Side-chain substitutions in a minibinder for a rice CRM domain

A histidine, followed along its strand by an arginine and a valine, marked the binding site on the target, the CRM domain of chloroplastic CRS2-associated factor 2 from Oryza sativa subsp. japonica. The binder was a 73-residue miniprotein. All structures and effects described here were computed, and none was measured.

Target sequence: EPLTAAEVRDLVKPHISHNRQLNIGRDGLTHNMLEMIHCHWRRQEICKVRCRGVPTVDMKNLCYHLEEKSGGKVIHRVGGVVFLYRGRNYNPRTRPR

Starting binder: SEVSLSELSPEVQEAIRISYAIFSEGDDKYMAFKLVKSDTYIVVDLKTGKLYLAKSKEEVDKYGAFPIGEIDN

Folding the sequences together gives this model.
């Protein structure tokens, strides 16, 4: 079920000002990075992912790859920082590592 | 000092468009982006779509703008 605009705002706003983010570099989205995403999702609905050295034109493809590999949804992006939502039905106790 | 969207880099334009789509329907009146390389800020009026260049955090604070992020380009 899609998020409403209001739901997106409520999910994003608490995470805007903090610096807790994962950095993805030139090596891309590794198995380790996926594990770290799920580690964040055990505590927070949103995982901020900073994509360093990725041109803006390539960010759409990277966001698609993030969604495909993590099972999450990109709900917001500011430049190279992606807000990756874990989903409504995410269970922290049963999600694979 | 008001600026036009077309005067800004493609990355800044994209960030504004994405954020405006989400936050223009909410309760906030202003949002702000920091432009890291120029050490300036873009303040967006969420009700009108007008854009303003601010040269300091103090100017941004006068708008009551919530900070939305940084653009390092």
């Amino acid at each position: 079920e899609p998020l409403t605009a209001a739901e997106v705002r409520d999910l994003v706003k608490p995470h805007i000002s903090h610096n807790r983010q994962l950095n993805i570099g030139r090596d891309g989205l590794t198995h380790n990075m996926l594990e770290m995403i799920h580690c964040h999702w055990r505590r927070q609905e949103i995982c901020k992912v900073r994509c360093r050295g990725v041109p803006t034109v390539d960010m759409k493809n990277l966001c698609y790859h993030l969604e495909e590999k993590s099972g999450g949804k990109v709900i917001h992006r500011v430049g190279g920082v992606v807000f990756l939502y874990r989903g409504r039905n995410y269970n922290p106790r049963t999600r694979p590592r | 000092s008001e600026v036009s969207l077309s005067e800004l880099s493609p990355e800044v334009q994209e960030a504004i468009r994405i954020s405006y789509a989400i936050f223009s329907e909410g309760d906030d009146k202003y949002m702000a982006f920091k432009l890291v390389k120029s050490d300036t800020y873009i303040v967006v009026d969420l009700k009108t779509g007008k854009l303003y260049l601010a040269k300091s955090k103090e100017e941004v604070d006068k708008y009551g703008a919530f900070p939305i992020g940084e653009i390092d380009n």

At the start, the binder's first helix set I22 against target V8, R9 and H76, F23 against target R9, V12 and K13, and E11 against target T56 and G79. Binder E14 and D28 formed salt bridges with target R77 and K13, respectively. Binder F33 met target V78, while binder F66 and I68 covered target I16. Each trial modified the best design so far, called the parent.

1. G26E and I68V, both in binder loops, made predicted binding much weaker. G26 had grazed target R9 and I68 had rested on target I16, but the variant could not be placed reliably on the target. Lost glycine flexibility or reduced hydrophobic bulk might have been responsible, and neither substitution was kept.

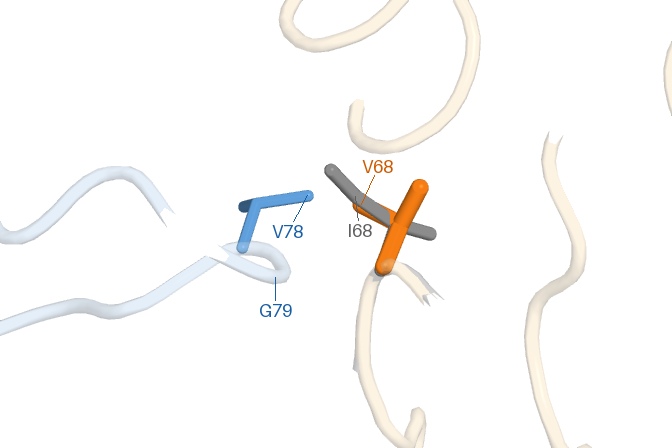
I68V near target V78 and G79, with the old binder laid onto the new pose, the old side chain in gray, the new one in orange and target residues in blue. In every panel, a dashed line is a polar contact in that particular model; the text follows the consensus of the predictions, so the two can differ.

2. With R17E and I18E in the first helix and A54V in the third strand, the design was predicted to bind worse. I18 had only brushed target H76 and R77, whereas E18 formed a salt bridge with that arginine. Positions 17 and 54 had no lasting contact before or after. Despite gains elsewhere, binder I22 lost its backbone hydrogen bond to target R9 and binder F23 left target K13, which may have outweighed them. The parent stayed.

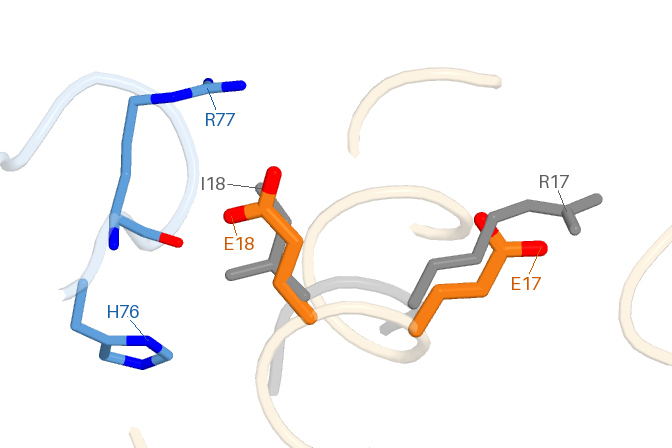
I18E and R17E, shown with target H76 and R77.

3. The combination of I18E and S24R in the first helix with F66L in a loop had a positive predicted effect. This time E18 merely skimmed target H76, and position 24 remained out of steady contact. L66 kept target I16 and also reached target K13. Binder S19 gained a hydrogen bond to target H76, and binder I68 moved from target I16 to V78. No single substitution could be credited, and all three entered the new parent.

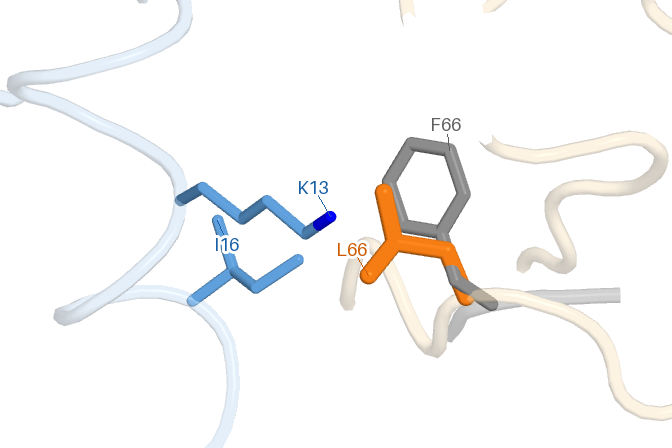
F66L, shown with target K13 and I16.

4. Predicted binding was much stronger after E14Q in the first helix and F33V in the first strand. Q14 replaced the salt bridge to target R77 with a hydrogen bond to its backbone, while V33 gave up the contact with target V78. Binder E18 settled against target H76, binder P67 gained a backbone hydrogen bond to target S17, and binder I68 returned to target I16. Removing the bulky ring may have let the binder sit differently. Both substitutions were carried forward.

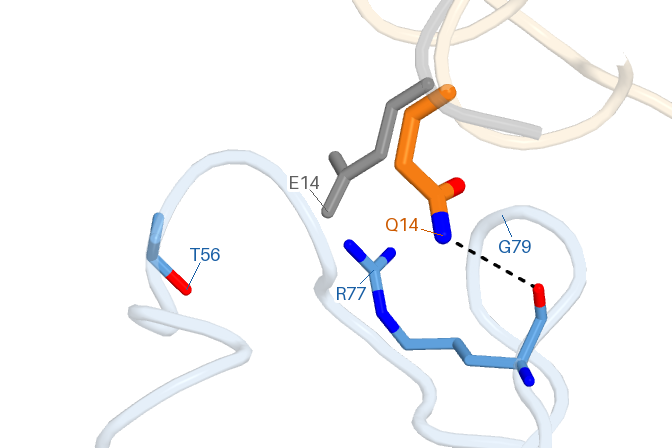
E14Q, shown with target T56, R77 and G79.

5. Together, Q14E, L51I and I68L were predicted to be harmful. E14 restored the salt bridge to target R77, L68 stayed on target I16, and position 51, in the third strand, remained off the interface. Binder E18 no longer lay against target H76. New salt bridges from binder D72 to target R50 and R52 evidently did not compensate, and the set was discarded.

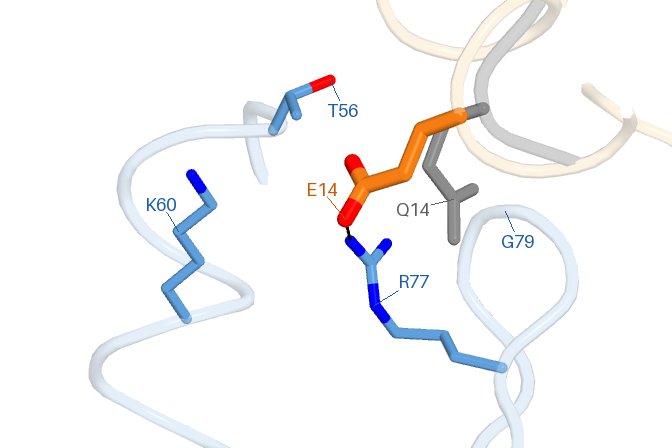
Q14E, shown with target T56, K60, R77 and G79.

6. The adjacent loop substitutions P67H, I68M and G69Y had a large negative predicted effect. In the parent, these positions had met target S17, I16 and, faintly, V78. The variant had no dependable binding arrangement and was dropped. Replacing a rigid proline and a flexible glycine at once could have reshaped the loop, although the methionine might also have contributed.

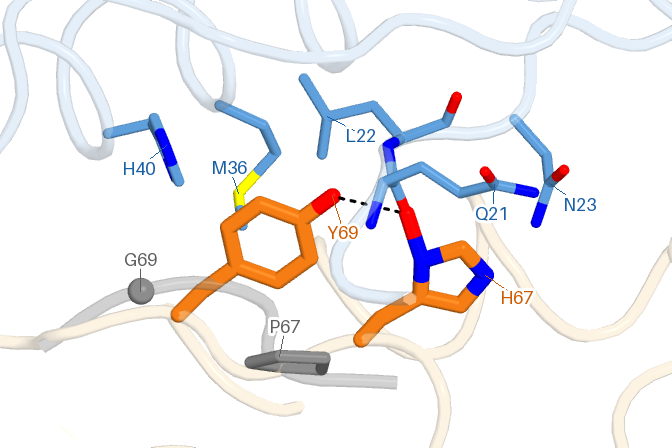
P67H and G69Y, with the old binder laid onto the new pose, shown with target Q21, L22, N23, M36 and H40.

7. I22E alone was predicted to bind far worse. From the first helix, I22 had nestled among target V8, R9, V12 and H76, with a backbone hydrogen bond to the arginine. With glutamate, the binder's placement became uncertain. Burying a carboxylate beside two valines was probably too costly, even with a positive charge nearby, and isoleucine was retained.

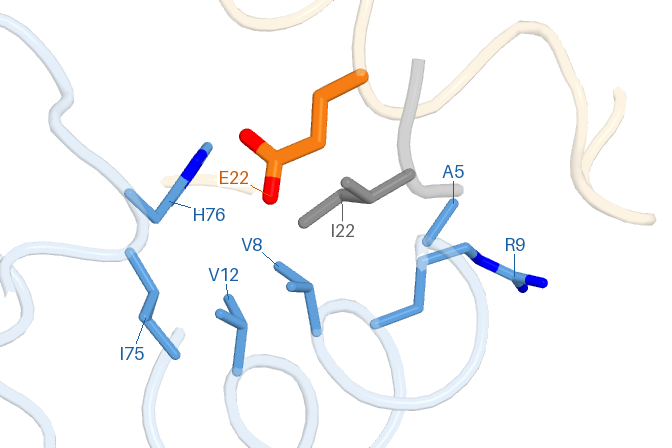
I22E, shown with target A5, V8, R9, V12, I75 and H76.

8. Q14Y and E18K, a helical turn apart, left predicted binding about the same. Both parent residues had hydrogen-bonded to the backbone of target R77. Y14 instead leaned on that arginine, and K18 scarcely reached target H76. Binder E11 gained a salt bridge to target R77 and a hydrogen bond to the backbone of target G79, perhaps offsetting the losses. The parent was unchanged.

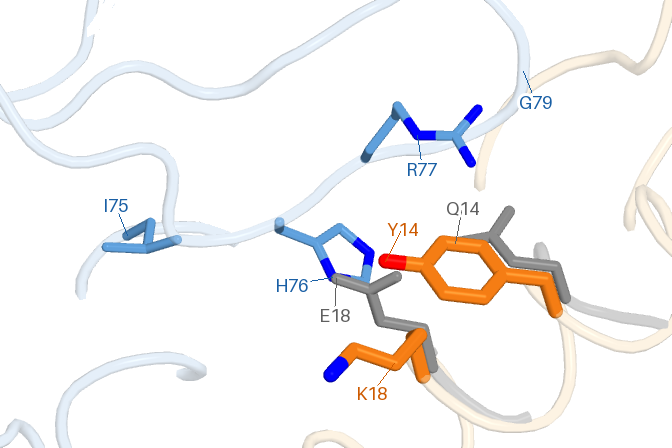
E18K and Q14Y, shown with target I75, H76, R77 and G79.

9. Pairing I22Y with the loop substitution E70D was predicted to be very harmful. Y22 reached target A5 and hydrogen-bonded to the backbone of target I75, but lost the close fit against target R9 and V12. The shorter D70 lost the salt bridge to target R50. Either a poorly fitting ring or the missing charge pair could have explained the result, and neither substitution was adopted.

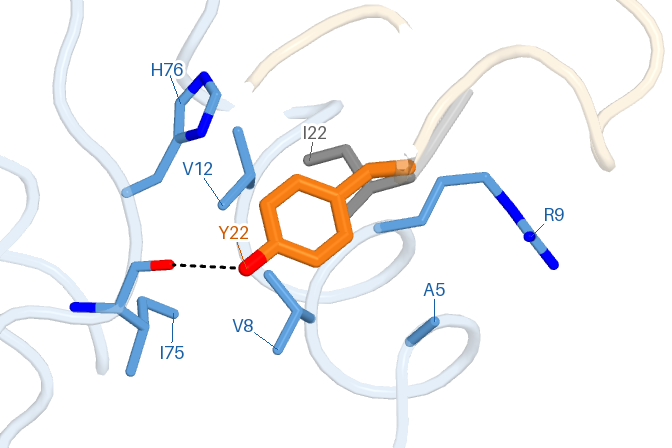
I22Y, shown with target A5, V8, R9, V12, I75 and H76.

10. A15M and E18S, both in the first helix, gave much weaker predicted binding. M15 touched target V78 as alanine had, and S18 kept the hydrogen bond to the backbone of target R77 but left target H76. Binder S19 and I22 lost their hydrogen bonds to target H76 and R9, respectively. The larger methionine may have wedged the helix away, although it was not tested alone. The pair was rejected.

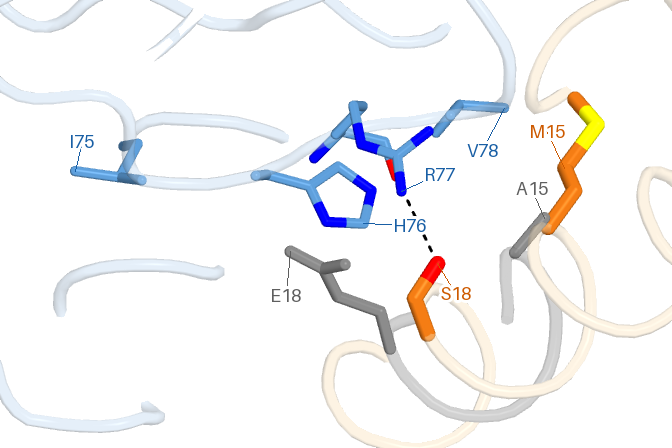
E18S and A15M, shown with target I75, H76, R77 and V78.

11. On its own, the reversion Q14E was predicted to be harmless. A salt bridge to target R77 replaced the hydrogen bond to its backbone, and binder E18 eased away from target H76. This pointed to F33V as the main source of the gain in trial 4, and implicated L51I, I68L or the combination in the loss in trial 5. The parent kept Q14.

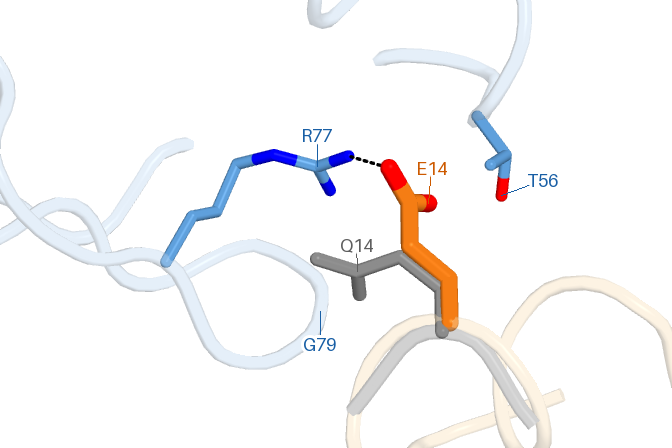
Q14E, shown with target T56, R77 and G79.

12. The predicted effect of E18S with E70F was neutral. S18 again held the backbone of target R77, while F70 traded the salt bridge with target R50 for close contact with target R50 and V81. Binder D72 took over the charge pairing, possibly as compensation. Neither substitution was kept, but the tolerance of serine here made A15M the likelier cause of the loss in trial 10.

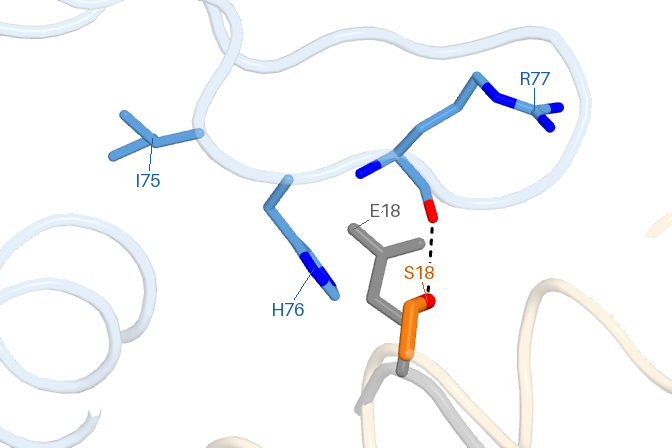
E18S, shown with target I75, H76 and R77.

13. A variant carrying E11N, E18N and P67N was predicted to bind about as well as the parent. Position 11 shifted from target G79 to a hydrogen bond with target T56. N18 preserved the hydrogen bond to the backbone of target R77, and N67 preserved the backbone hydrogen bond to target S17. These links apparently accommodated several kinds of side chain. The parent remained in place.

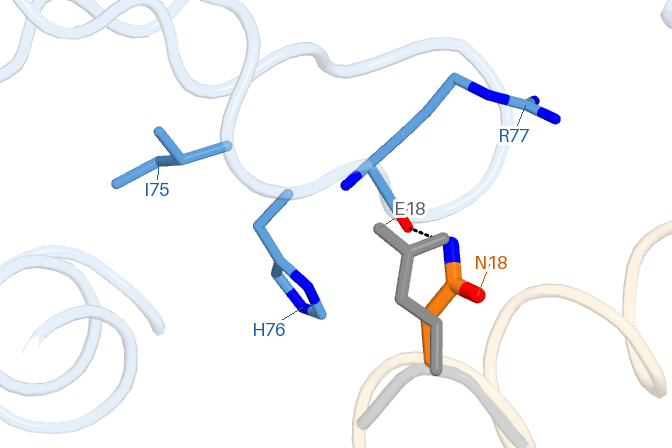
E18N, shown with target I75, H76 and R77.

14. P67Y was predicted to be slightly helpful. Like proline, tyrosine lay against target S17 and made a backbone hydrogen bond to it, so the contacts did not explain the small gain. This variant became the parent.

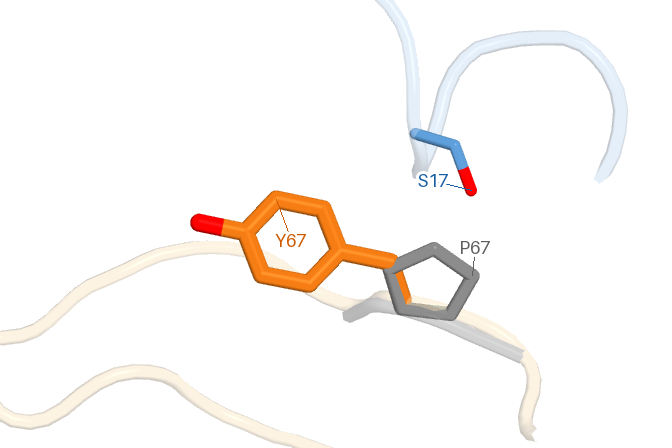
P67Y, shown with target S17.

15. Predicted binding was weaker with Q14R and I68V. R14 put a positive charge beside target R77, where glutamine had made a hydrogen bond, and V68 still touched target I16. Binder E11, A15 and E18 lost interactions with target T56, V78 and H76, respectively. Charge repulsion plausibly loosened the helix, but a cost from the smaller valine could not be excluded. Both were discarded.

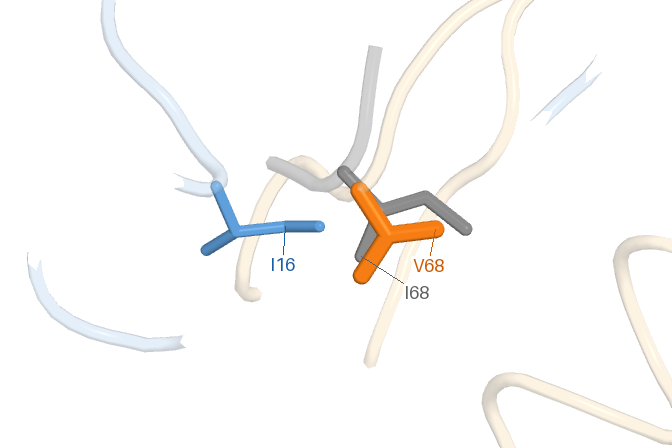
I68V, shown with target I16.

16. E11L made no appreciable difference to predicted binding. Leucine lay against target T56 and G79 as glutamate had, but could not hydrogen-bond to the threonine. That bond therefore seemed dispensable, though the parent kept E11.

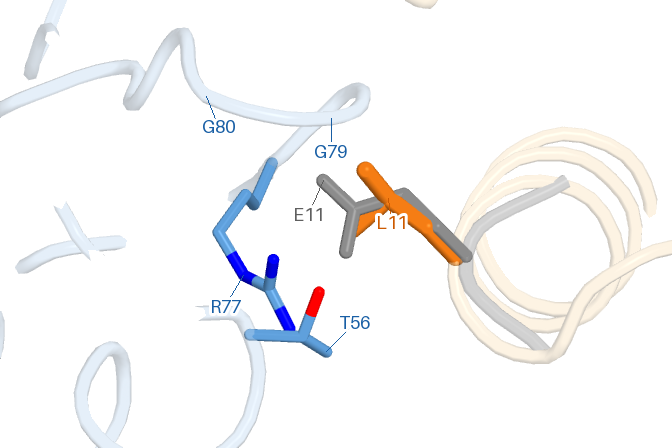
E11L, shown with target T56, R77, G79 and G80.

17. E11A was predicted to be harmless. Alanine made only glancing contact with target T56, suggesting that position 11 contributed little. Binder Q14 gained a hydrogen bond to the backbone of target G79, while binder E70 lost its salt bridge to target R50. The substitution was not carried forward.

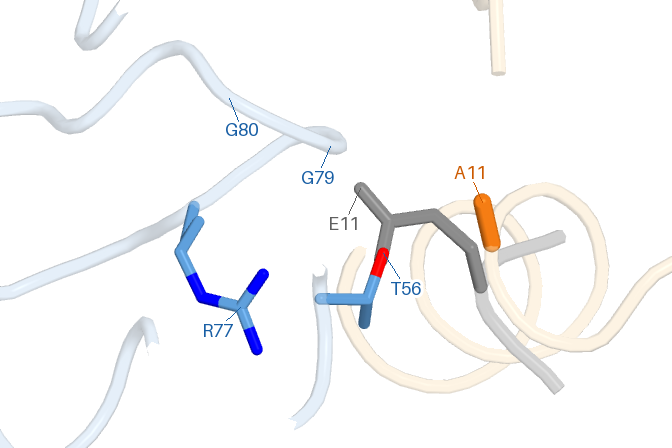
E11A, shown with target T56, R77, G79 and G80.

18. For E11Y with I68V, the predicted effect was strongly negative. Y11 spread beyond target T56 and G79 to target V54, P55 and M59, and V68 stayed on target I16. However, binder E18, S19 and Y67 lost their hydrogen bonds to target R77, H76 and S17, respectively. The ring may have gained local contact by displacing the rest of the binder. Yet every variant containing I68V had fared poorly, so the cause remained unresolved, and the parent stood.

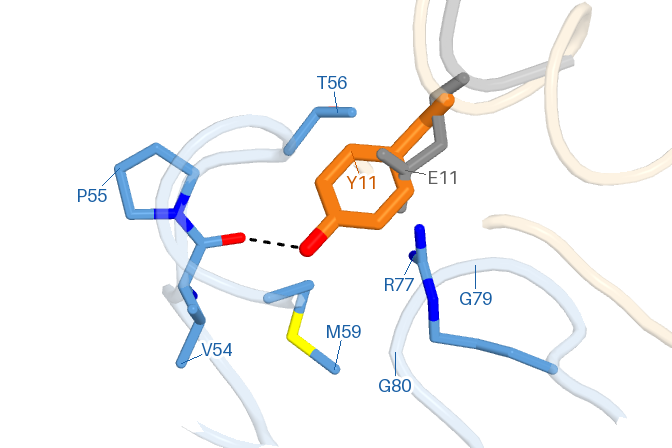
E11Y, shown with target V54, P55, T56, M59, R77, G79 and G80.

The best design overall came from trial 14 and carried E14Q, I18E, S24R, F33V, F66L and P67Y. It was predicted to bind far better than the starting design, and its interface was modelled with confidence.

Final binder: SEVSLSELSPEVQQAIRESYAIFREGDDKYMAVKLVKSDTYIVVDLKTGKLYLAKSKEEVDKYGALYIGEIDN

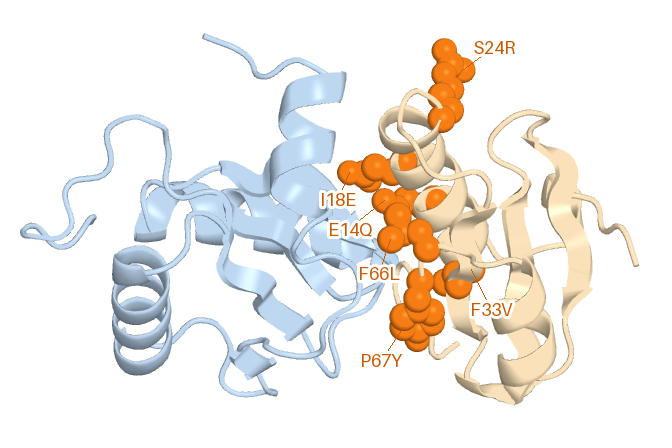
The whole final complex, with the target in pale blue, the binder in pale orange and the side chains that differ from the start as orange spheres.

The predictions favored a binder that laid a helix along target H76, R77 and V78 and set a branched hydrophobic side chain, I22, among target V8, R9, V12 and H76. Binder F23, L66 and I68 gathered around target I16, binder S19 hydrogen-bonded to target H76, and binder D28 paired with target K13, although their separate contributions were not tested. Valine appeared preferable to phenylalanine at position 33, a small residue seemed to suit position 15 opposite target V78, and tyrosine had a slight advantage at position 67 beside target S17. Position 14 accepted glutamine or glutamate, position 18 several polar residues, and position 11 small or medium side chains.

The predictions most clearly disfavored glutamate at position 22. On the less certain evidence of combined substitutions, they also argued against tyrosine at 11 or 22, methionine at 15, arginine at 14 facing target R77, and replacement of binder I68 or the loop glycines G26 and G69. Added salt bridges or broader local contact did not ensure stronger predicted binding when the fit elsewhere was disturbed.